Substitutions in a nanobody against fmp46

The target is the putative mitochondrial redox protein fmp46 from Schizosaccharomyces: MFGLTTKRILTLFTKKRQTLVEQKLTEYMIAGEKTDNQMLHFKLQVETATPTLDQLNIMLSNIGKDKSDLLVAGATSIEDALTKYQHDNQLFRRPCLVDWDKGKVSPYSILLQTRDFSKLL

The starting nanobody, numbered sequentially and not by an antibody scheme: EVQLVESGGGVVQPGGSLRLSCVASRITVSEYPMAWYRQTPGNQRDWLATIYINGGTDYADSVKGRFTVSRDNAKNTVYLQMNSLRPEDTALYYCRDELYDYWGQGTLVTVSS

Structure prediction before any mutation:
Amino acid sequence: MFGLTTKRILTLFTKKRQTLVEQKLTEYMIAGEKTDNQMLHFKLQVETATPTLDQLNIMLSNIGKDKSDLLVAGATSIEDALTKYQHDNQLFRRPCLVDWDKGKVSPYSILLQTRDFSKLL
Amino acid sequence: EVQLVESGGGVVQPGGSLRLSCVASRITVSEYPMAWYRQTPGNQRDWLATIYINGGTDYADSVKGRFTVSRDNAKNTVYLQMNSLRPEDTALYYCRDELYDYWGQGTLVTVSS
């Protein structure tokens, strides 16, 4: 289809100093971005900074209010998560994969379930 | 603060076995990937084994078939069962939280006749 390919945007929030499992996940995602498979057509942003407040608010809304703890450690609500994060942004749980176009948020507990990352894409 | 405490190291003959333990506090071992590393003097820490959140495991080629990582969630403890030990397995062994990068103090394993 002429001129119809629009890459969806994925952001992988990860640490600057990655653990080995984070490195393996990151390498898998980079390899997926480079494939010519149109079913896996995406642009990957590997982000070592924690999200902006606007980004975090979108992520919290998309994951659901009952799952705020999966994004910000100890959070009991969206409002509590934002408050805790502003006090200490290291409470943000990484890795976290966000598909901004679909509004899909995959927290660490999903991303690091197994060594087989093939189910994430 | 998070603490990881390794134990079970000691002196063992070649071909022998040891079981290392890593007791965690202030984190739950089943909520994070947990790993074992070892270090010899003058070298970087070498990865050995990882246990993932669902209990699946992965091993370095040098220990595959001889070492087994496991956990007991009720005791908040990760184990490394080491069989068929060789002199080159002599090292300081570390437990690591592979998400937040917490390390234990290490437990020494010496394989010597």
């Amino acid at each position: 289809m002429f001129g119809l390919t629009t890459k969806r945007i994925l952001t992988l929030f990860t640490k600057k100093r990655q653990t080995l499992v984070e490195q393996k996940l990151t390498e898998y995602m980079i390899a997926g971005e480079k494939t010519d498979n149109q079913m896996l057509h995406f642009k990957l942003q590997v982000e070592t900074a924690t999200p902006t407040l606007d980004q975090l608010n979108i992520m919290l809304s998309n994951i659901g209010k009952d799952k705020s703890d999966l994004l910000v450690a100890g959070a009991t609500s969206i409002e509590d998560a934002l408050t805790k994060y502003q006090h200490d942004n290291q409470l943000f749980r990484r890795p976290c994969l966000v598909d901004w176009d679909k509004g899909k948020v995959s927290p660490y507990s999903i991303l690091l379930q197994t060594r087989d990352f093939s189910k994430l894409l | 603060e998070v603490q990881l405490v390794e134990s079970g190291g000691g002196v063992v003959q070649p071909g022998g076995s040891l079981r290392l333990s890593c007791v965690a506090s202030r984190i739950t071992v089943s909520e994070y990937p947990m790993a074992w590393y070892r270090q010899t003097p003058g070298n970087q820490r070498d990865w050995l084994a990882t246990i993932y959140i669902n209990g699946g495991t992965d091993y370095a080629d040098s220990v595959k078939g001889r070492f087994t990582v496991s956990r007991d969630n009720a005791k908040n403890t990760v184990y490394l069962q080491m069989n068929s030990l060789r002199p080159e397995d002599t090292a300081l062994y570390y437990c690591r939280d592979e998400l937040y990068d917490y390390w234990g103090q290490g437990t020494l394993v010496t394989v010597s006749s």

All structures and binding outcomes here are computed predictions, and none comes from an experiment.

Design 1. The nanobody takes three substitutions: Tyr32 to Phe in CDR1, Thr50 to Ile in CDR2 and Leu99 to Thr in CDR3. Tyr32 and Leu99 rest against target Tyr108, the Leu99 backbone hydrogen-bonds to target Lys15, and Thr50 grazes target Val21. Computed binding goes down sharply from the start, and no reliable pose emerges. Shortening Leu99 may cost hydrophobic contact, though any of the three could be responsible.

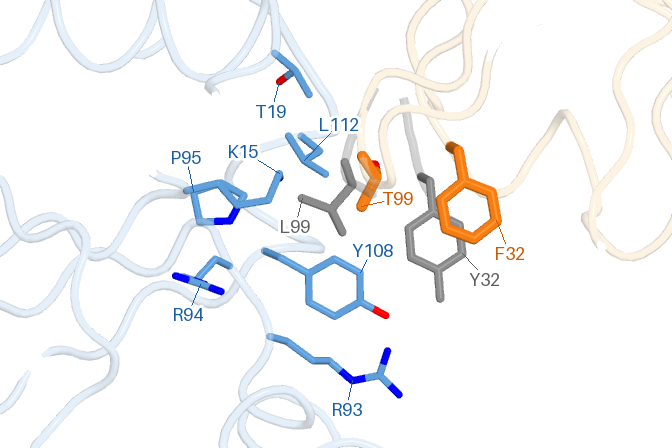
Leu99 to Thr and Tyr32 to Phe near target Lys15 and Tyr108, with old side chains gray, new ones orange and target residues blue. In every panel, a dashed line is a polar contact in that particular model; the discussion ignores those that don't recur across predictions.

Design 2. Glu31 to Arg reverses a CDR1 charge that only brushes target Tyr108. Ile53 to Pro alters a CDR2 residue lying against target Ser109, Leu112 and Gln113. The pair comes out far behind the start in the prediction. With no dependable pose, the effects of the new charge and the stiffer backbone cannot be separated.

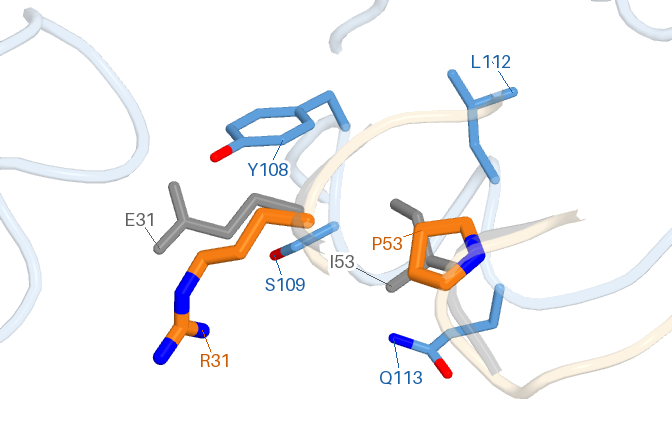
Ile53 to Pro and Glu31 to Arg, overlaid on the earlier pose by target Tyr108, Leu112 and Gln113.

Design 3. Tyr32 to Ile removes the ring touching target Tyr108, while Ile53 to Ala trims the side chain meeting target Ser109, Leu112 and Gln113. The calculation strongly disfavors this design and cannot place it with confidence. Shrinking both side chains together may leave too little contact in this region.

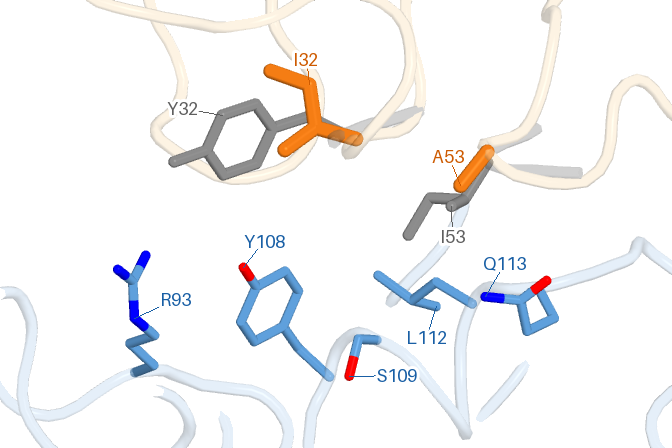
Ile53 to Ala and Tyr32 to Ile, overlaid on the earlier pose near target Tyr108 and Leu112.

Design 4. CDR3 receives Glu98 to His and Tyr100 to Gln. Glu98 hydrogen-bonds through its backbone to target Thr19, bonds to the backbone of target Leu20 and touches target Val21, while Tyr100 hydrogen-bonds to target Arg93. The design is expected to be a weaker binder than the start, and its pose is uncertain. Histidine is probably a poor stand-in for a carboxylate accepting backbone hydrogen bonds, and glutamine may not reach the arginine.

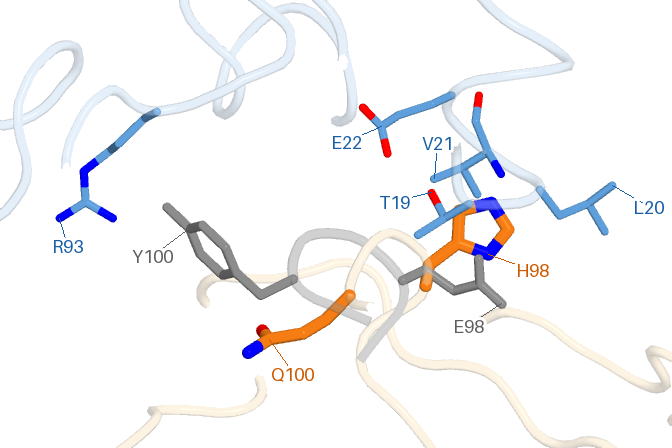
Glu98 to His and Tyr100 to Gln, overlaid on the earlier pose by target Thr19, Leu20 and Arg93.

Design 5. Tyr52 to Val replaces a CDR2 ring that lies against target Val21, Thr114 and Arg115. Asp97 to Val changes a CDR3 residue with no consistent target contact. Together they are predicted to destabilize the complex severely, leaving no trustworthy pose. Valine is likely too short to span what the tyrosine covers, although Asp97 could also matter for loop shape.

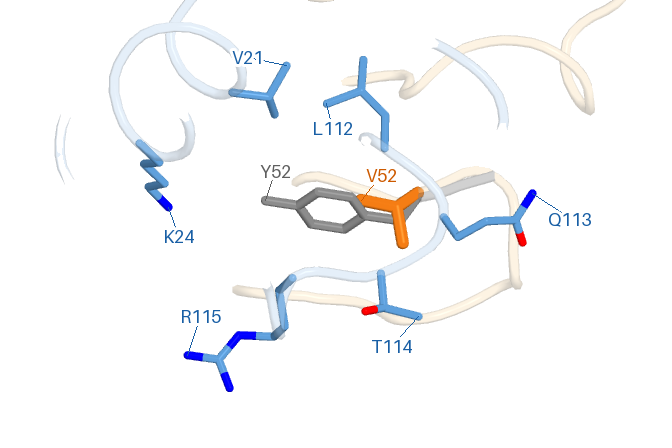
Tyr52 to Val, overlaid on the earlier pose near target Val21, Thr114 and Arg115.

Design 6. Glu31 to Gln and Tyr32 to Leu change the CDR1 residues beside target Tyr108, and Tyr52 to Arg changes the contact with target Val21, Thr114 and Arg115. Computed binding drops steeply, and the placement is unresolved. One plausible cause is that the ring gives way to a flexible, positive side chain next to the target's own Arg115.

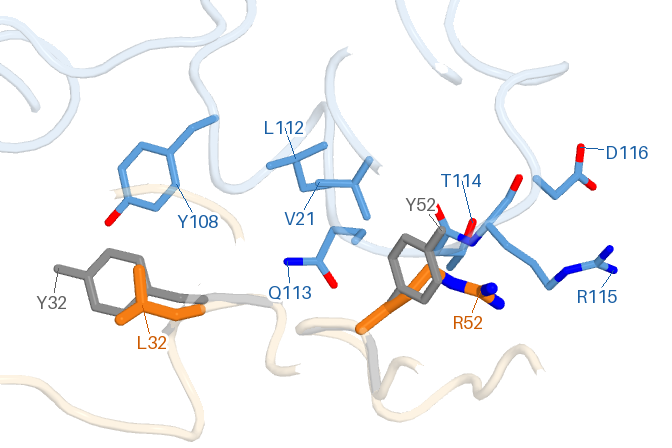
Tyr52 to Arg and Tyr32 to Leu, overlaid on the earlier pose near target Tyr108 and Arg115.

Design 7. CDR3 takes Arg96 to Leu, Glu98 to Trp and Leu99 to Gln. The original residues engage the target's Thr19 to Val21 stretch, along with its Lys15 and Tyr108. This design comes out behind the start in the prediction. The nanobody adopts a different pose, with Trp98 on target Ile110, Gln99 on target Lys67 and Leu96 making no lasting contact. The shift suggests that the original CDR3 side chains help fix where it docks.

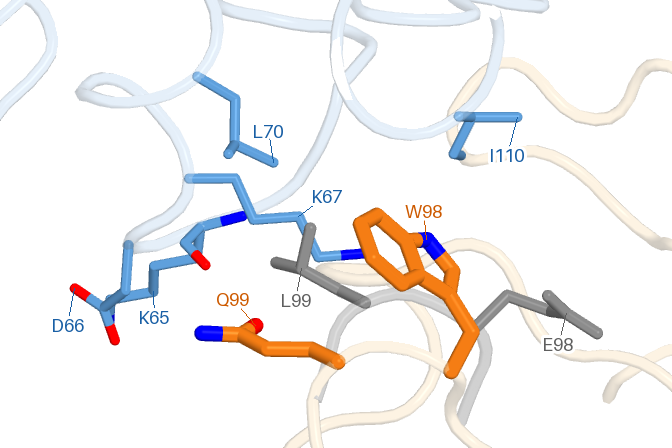
Leu99 to Gln and Glu98 to Trp near target Lys67 and Ile110, with the old binder overlaid on the new pose.

Design 8. Glu31 to Arg and Ile53 to Pro return, at positions facing target Tyr108 and Leu112 respectively. They are joined by Asp101 to Glu, at a CDR3 residue that skims target Thr19. The calculation heavily disfavors the combination and finds no convincing pose. Lengthening the acid at 101 does not rescue the pair from design 2.

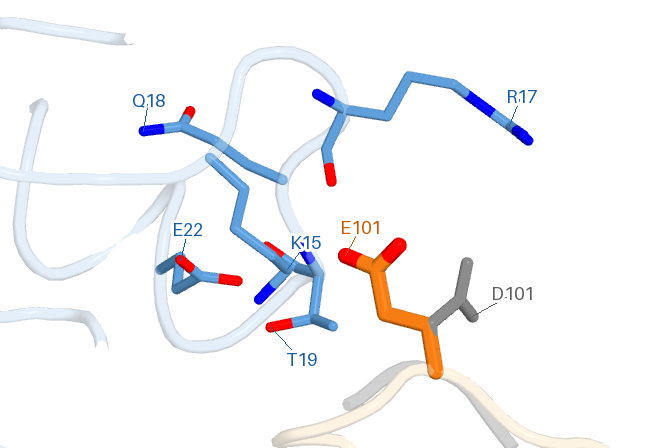
Asp101 to Glu, overlaid on the earlier pose near target Arg17 and Thr19.

Design 9. Glu31 to Asp and Asp101 to Glu keep their charges at marginal contacts with target Tyr108 and Thr19, while Tyr32 to Ser removes the ring on target Tyr108. A much weaker binder than the start is expected. No pose is reliable, so the contacts do not reveal which substitution matters.

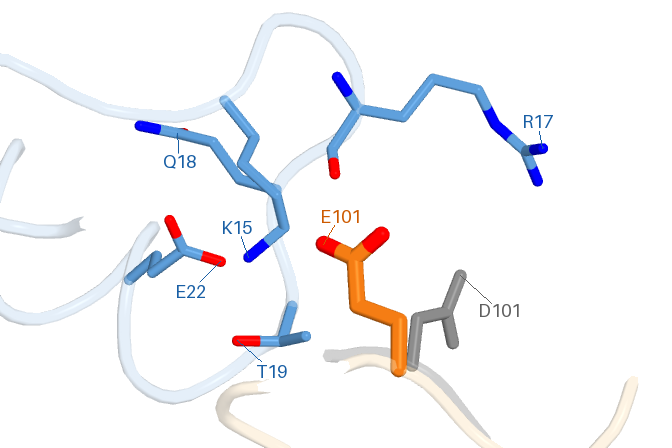
Asp101 to Glu, overlaid on the earlier pose beside target Lys15, Gln18 and Thr19.

Design 10. The substitutions are Ile53 to Pro, Asn54 to Asp and Leu99 to Gly. Ile53 touches target Ser109, Leu112 and Gln113, and Asn54 pairs backbone to backbone with target Gln113 while contacting target Thr114. Leu99 meets target Lys15 and Tyr108. Computed binding falls far below the start, with no settled pose. Glycine is a reasonable suspect, since it removes hydrophobic contact and loosens a backbone that hydrogen-bonds to the target.

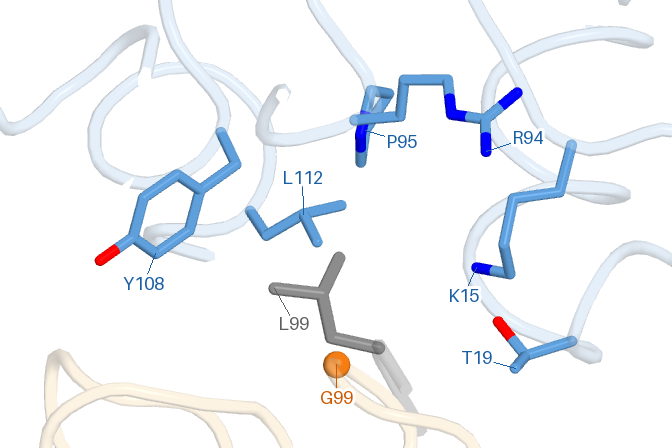
Leu99 to Gly, overlaid on the earlier pose near target Lys15, Tyr108 and Leu112.

Design 11. CDR2 receives Tyr52 to Asn, Asn54 to Thr and Asp58 to Gln. Tyr52 and Asn54 line the target's Gln113 to Arg115 loop, and Asp58 forms salt bridges with target Lys24 and Arg115. The set is predicted to destabilize the complex greatly, and no clear pose results. Losing both the ring and the negative charge probably undermines the hold on this loop.

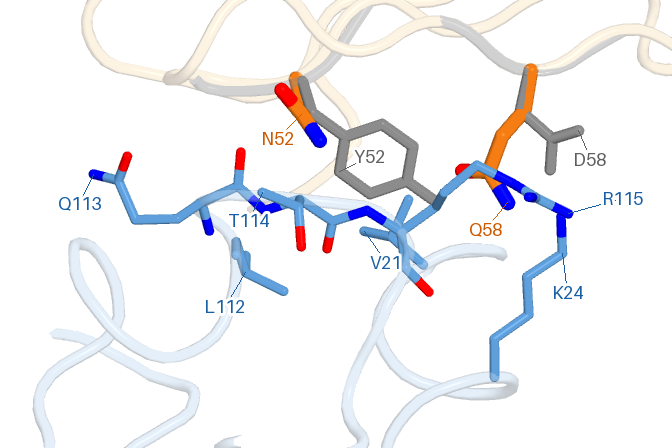
Tyr52 to Asn and Asp58 to Gln, overlaid on the earlier pose near target Lys24 and Arg115.

Design 12. Glu31 to Asp shortens the acid grazing target Tyr108. Ile53 to Pro and Asn54 to Asp change the residues along target Ser109 and Leu112 to Thr114. Computed binding goes up, and this design replaces the start as the running best, carrying all three substitutions forward. Asp54 keeps the backbone pairing with target Gln113 and adds a hydrogen bond to target Thr114. Pro53 still touches target Leu112 and Gln113, while Asp31 makes no steady contact. Binder Tyr52 now reaches target Gln113, and binder Asp58 loses its packing against target Arg115. The new hydrogen bond may help, though no substitution is tested alone. Since design 10 shares both CDR2 substitutions, its Gly99 now looks more suspect, although position 31 also differs.

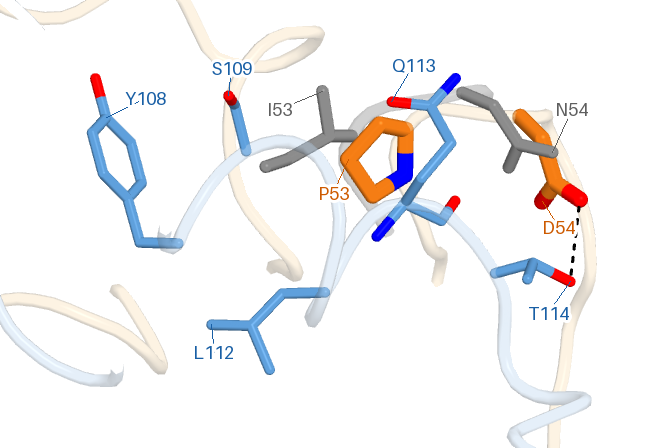
Asn54 to Asp and Ile53 to Pro beside target Leu112, Gln113 and Thr114.

Design 13. Gly56 to Arg and Thr57 to Tyr enlarge CDR2 residues at target Arg115, which Gly56 brushes and the Thr57 backbone hydrogen-bonds to. Asp101 to Asn neutralizes a residue touching target Thr19. The prediction puts this design far behind the running best, without a credible pose. Crowding and charge repulsion at target Arg115 are possible reasons.

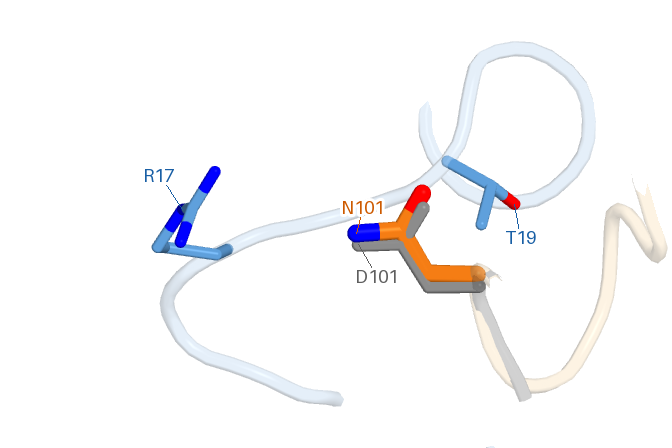
Asp101 to Asn, overlaid on the earlier pose near target Arg17 and Thr19.

Design 14. Tyr32 to Ile takes away the ring on target Tyr108, and Thr57 to Ser removes a methyl group from the residue whose backbone bonds to target Arg115. The calculation favors the pair, which is carried forward as the new running best. Ser57 preserves the backbone bond, and Ile32 has no steady target contact. These contacts do not explain the gain. They do suggest that the ring at 32 is dispensable here, even though Ile32 was part of the disfavored design 3.

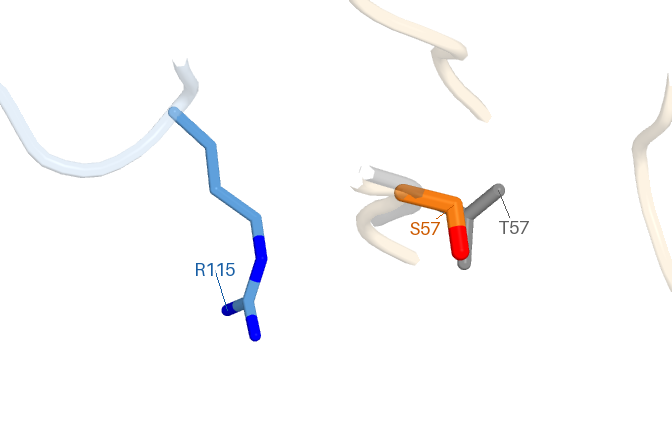
Thr57 to Ser beside target Arg115.

Design 15. Pro53 to Ile restores the original residue where proline touches target Leu112 and Gln113, and Gly56 to Asp adds an acid where glycine skims target Arg115. Computed binding is essentially unchanged, so design 14 remains the running best. Ile53 regains target Ser109 and forms backbone bonds with target Leu112 and Gln113. Asp56 hydrogen-bonds to target Thr114 and the Arg115 backbone, and both it and binder Asp58 form salt bridges with that arginine. However, binder Asp54 loses its hydrogen bond to target Thr114. That loss, or the cost of clustering acids, may offset the added contacts.

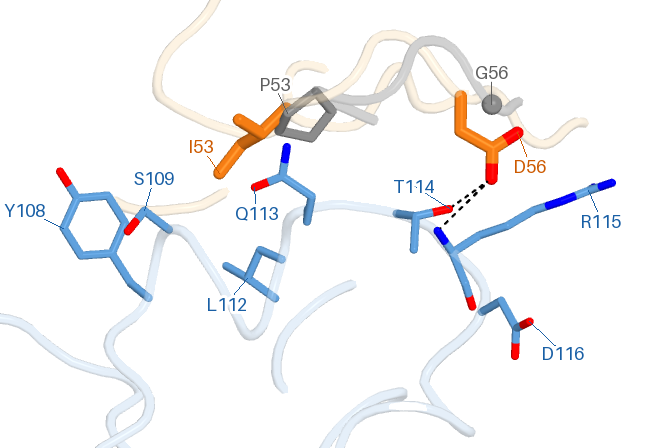
Pro53 to Ile and Gly56 to Asp along target Leu112, Gln113, Thr114 and Arg115.

Design 16. Tyr52 to Leu replaces the ring covering target Val21 and Gln113 to Arg115, and Asp101 to Ser shortens the contact with target Thr19. The result is expected to bind much more weakly than the running best, and its pose is doubtful. Hydrophobicity alone may not replace a broad, flat ring, though the lost acid could contribute.

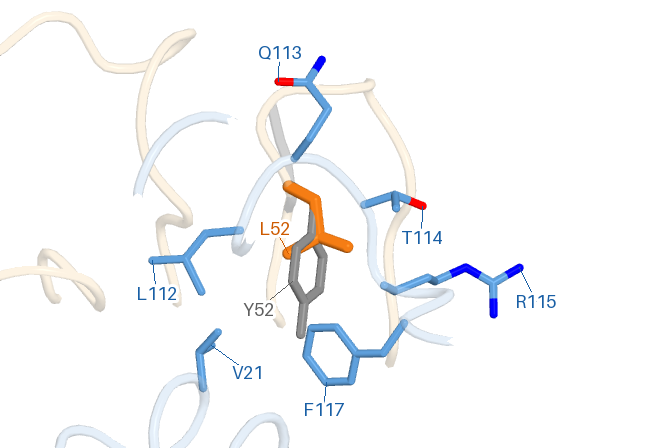
Tyr52 to Leu, overlaid on the earlier pose near target Val21, Gln113 and Arg115.

Design 17. Tyr52 to Ser shrinks the residue spanning target Val21 and Gln113 to Arg115, while Asp58 to Trp replaces the salt bridge partner of target Lys24. Computed binding goes down sharply against the running best, with no firm placement. A tryptophan at 58 cannot pair with the lysine's charge, and probably cannot make up for the missing ring at 52.

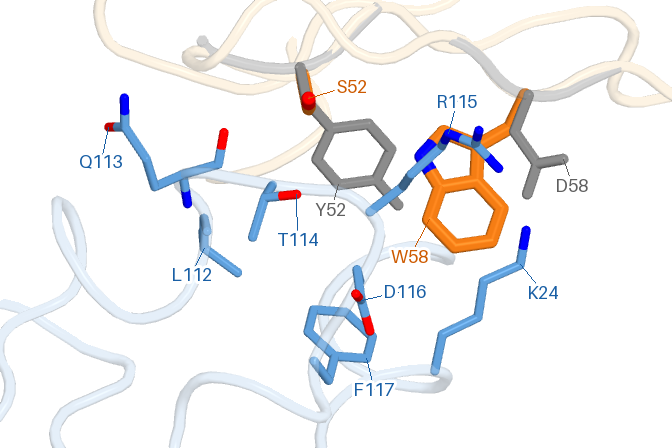
Tyr52 to Ser and Asp58 to Trp, overlaid on the earlier pose near target Lys24 and Arg115.

Design 18. Gly56 to Lys adds a positive charge at a glancing contact with target Arg115, and Arg96 to Phe changes a CDR3 residue resting on target Thr19. The calculation strongly disfavors them relative to the running best and yields no reliable pose. Repulsion from the target arginine would fit position 56, where Arg and Lys accompany large losses while Asp is tolerated, but Phe96 may share the blame.

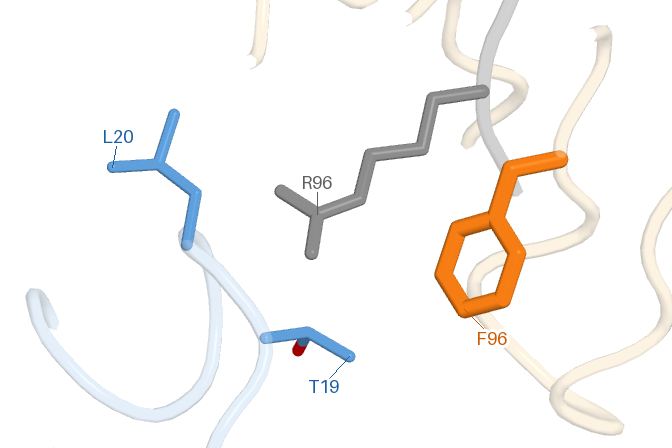
Arg96 to Phe near target Thr19 and Leu20.

The best overall is design 14, which carries Glu31 to Asp, Tyr32 to Ile, Ile53 to Pro, Asn54 to Asp and Thr57 to Ser. It has a confidently modelled interface and comes out far ahead of the start in the prediction: EVQLVESGGGVVQPGGSLRLSCVASRITVSDIPMAWYRQTPGNQRDWLATIYPDGGSDYADSVKGRFTVSRDNAKNTVYLQMNSLRPEDTALYYCRDELYDYWGQGTLVTVSS

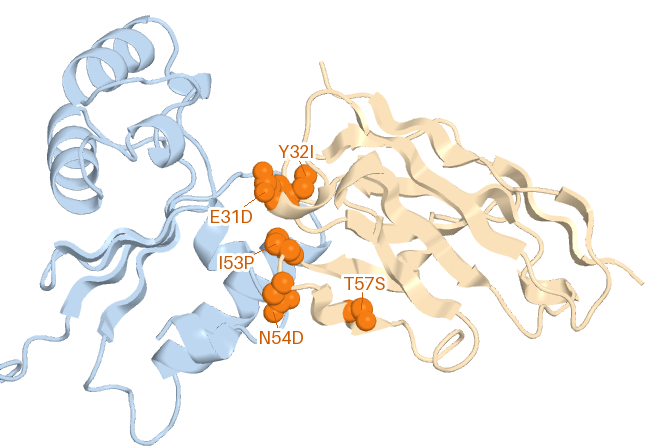
The final complex, with the target pale blue, the binder pale orange and side chains that differ from the start as orange spheres.

The predictions favor a binder that holds the target's Gln113 to Arg115 loop with CDR2. That means the broad ring of Tyr52, a nonpolar Pro or Ile at 53, Asp54 bonding to target Gln113 and Thr114, and a small residue at 57 whose backbone reaches target Arg115. The acid of Asp58 suits target Lys24.

In CDR3, they favor Glu98 bonding to the target's Thr19 to Val21 stretch, hydrophobic Leu99 on target Tyr108 and Leu112, and Tyr100 reaching target Arg93, with Arg96 and Asp101 against target Thr19. Binder Pro33 and framework Trp47, never varied, provide nonpolar contact with target Val21, Leu112 and Leu20. Binder positions 31 and 32 need no steady target contact.

The calculation disfavors designs that replace Tyr52, Asp58, Glu98 or Leu99, or that put a positive charge near target Arg115. These substitutions always come with others, so each lesson is an inference, and extra contacts alone do not guarantee stronger predicted binding.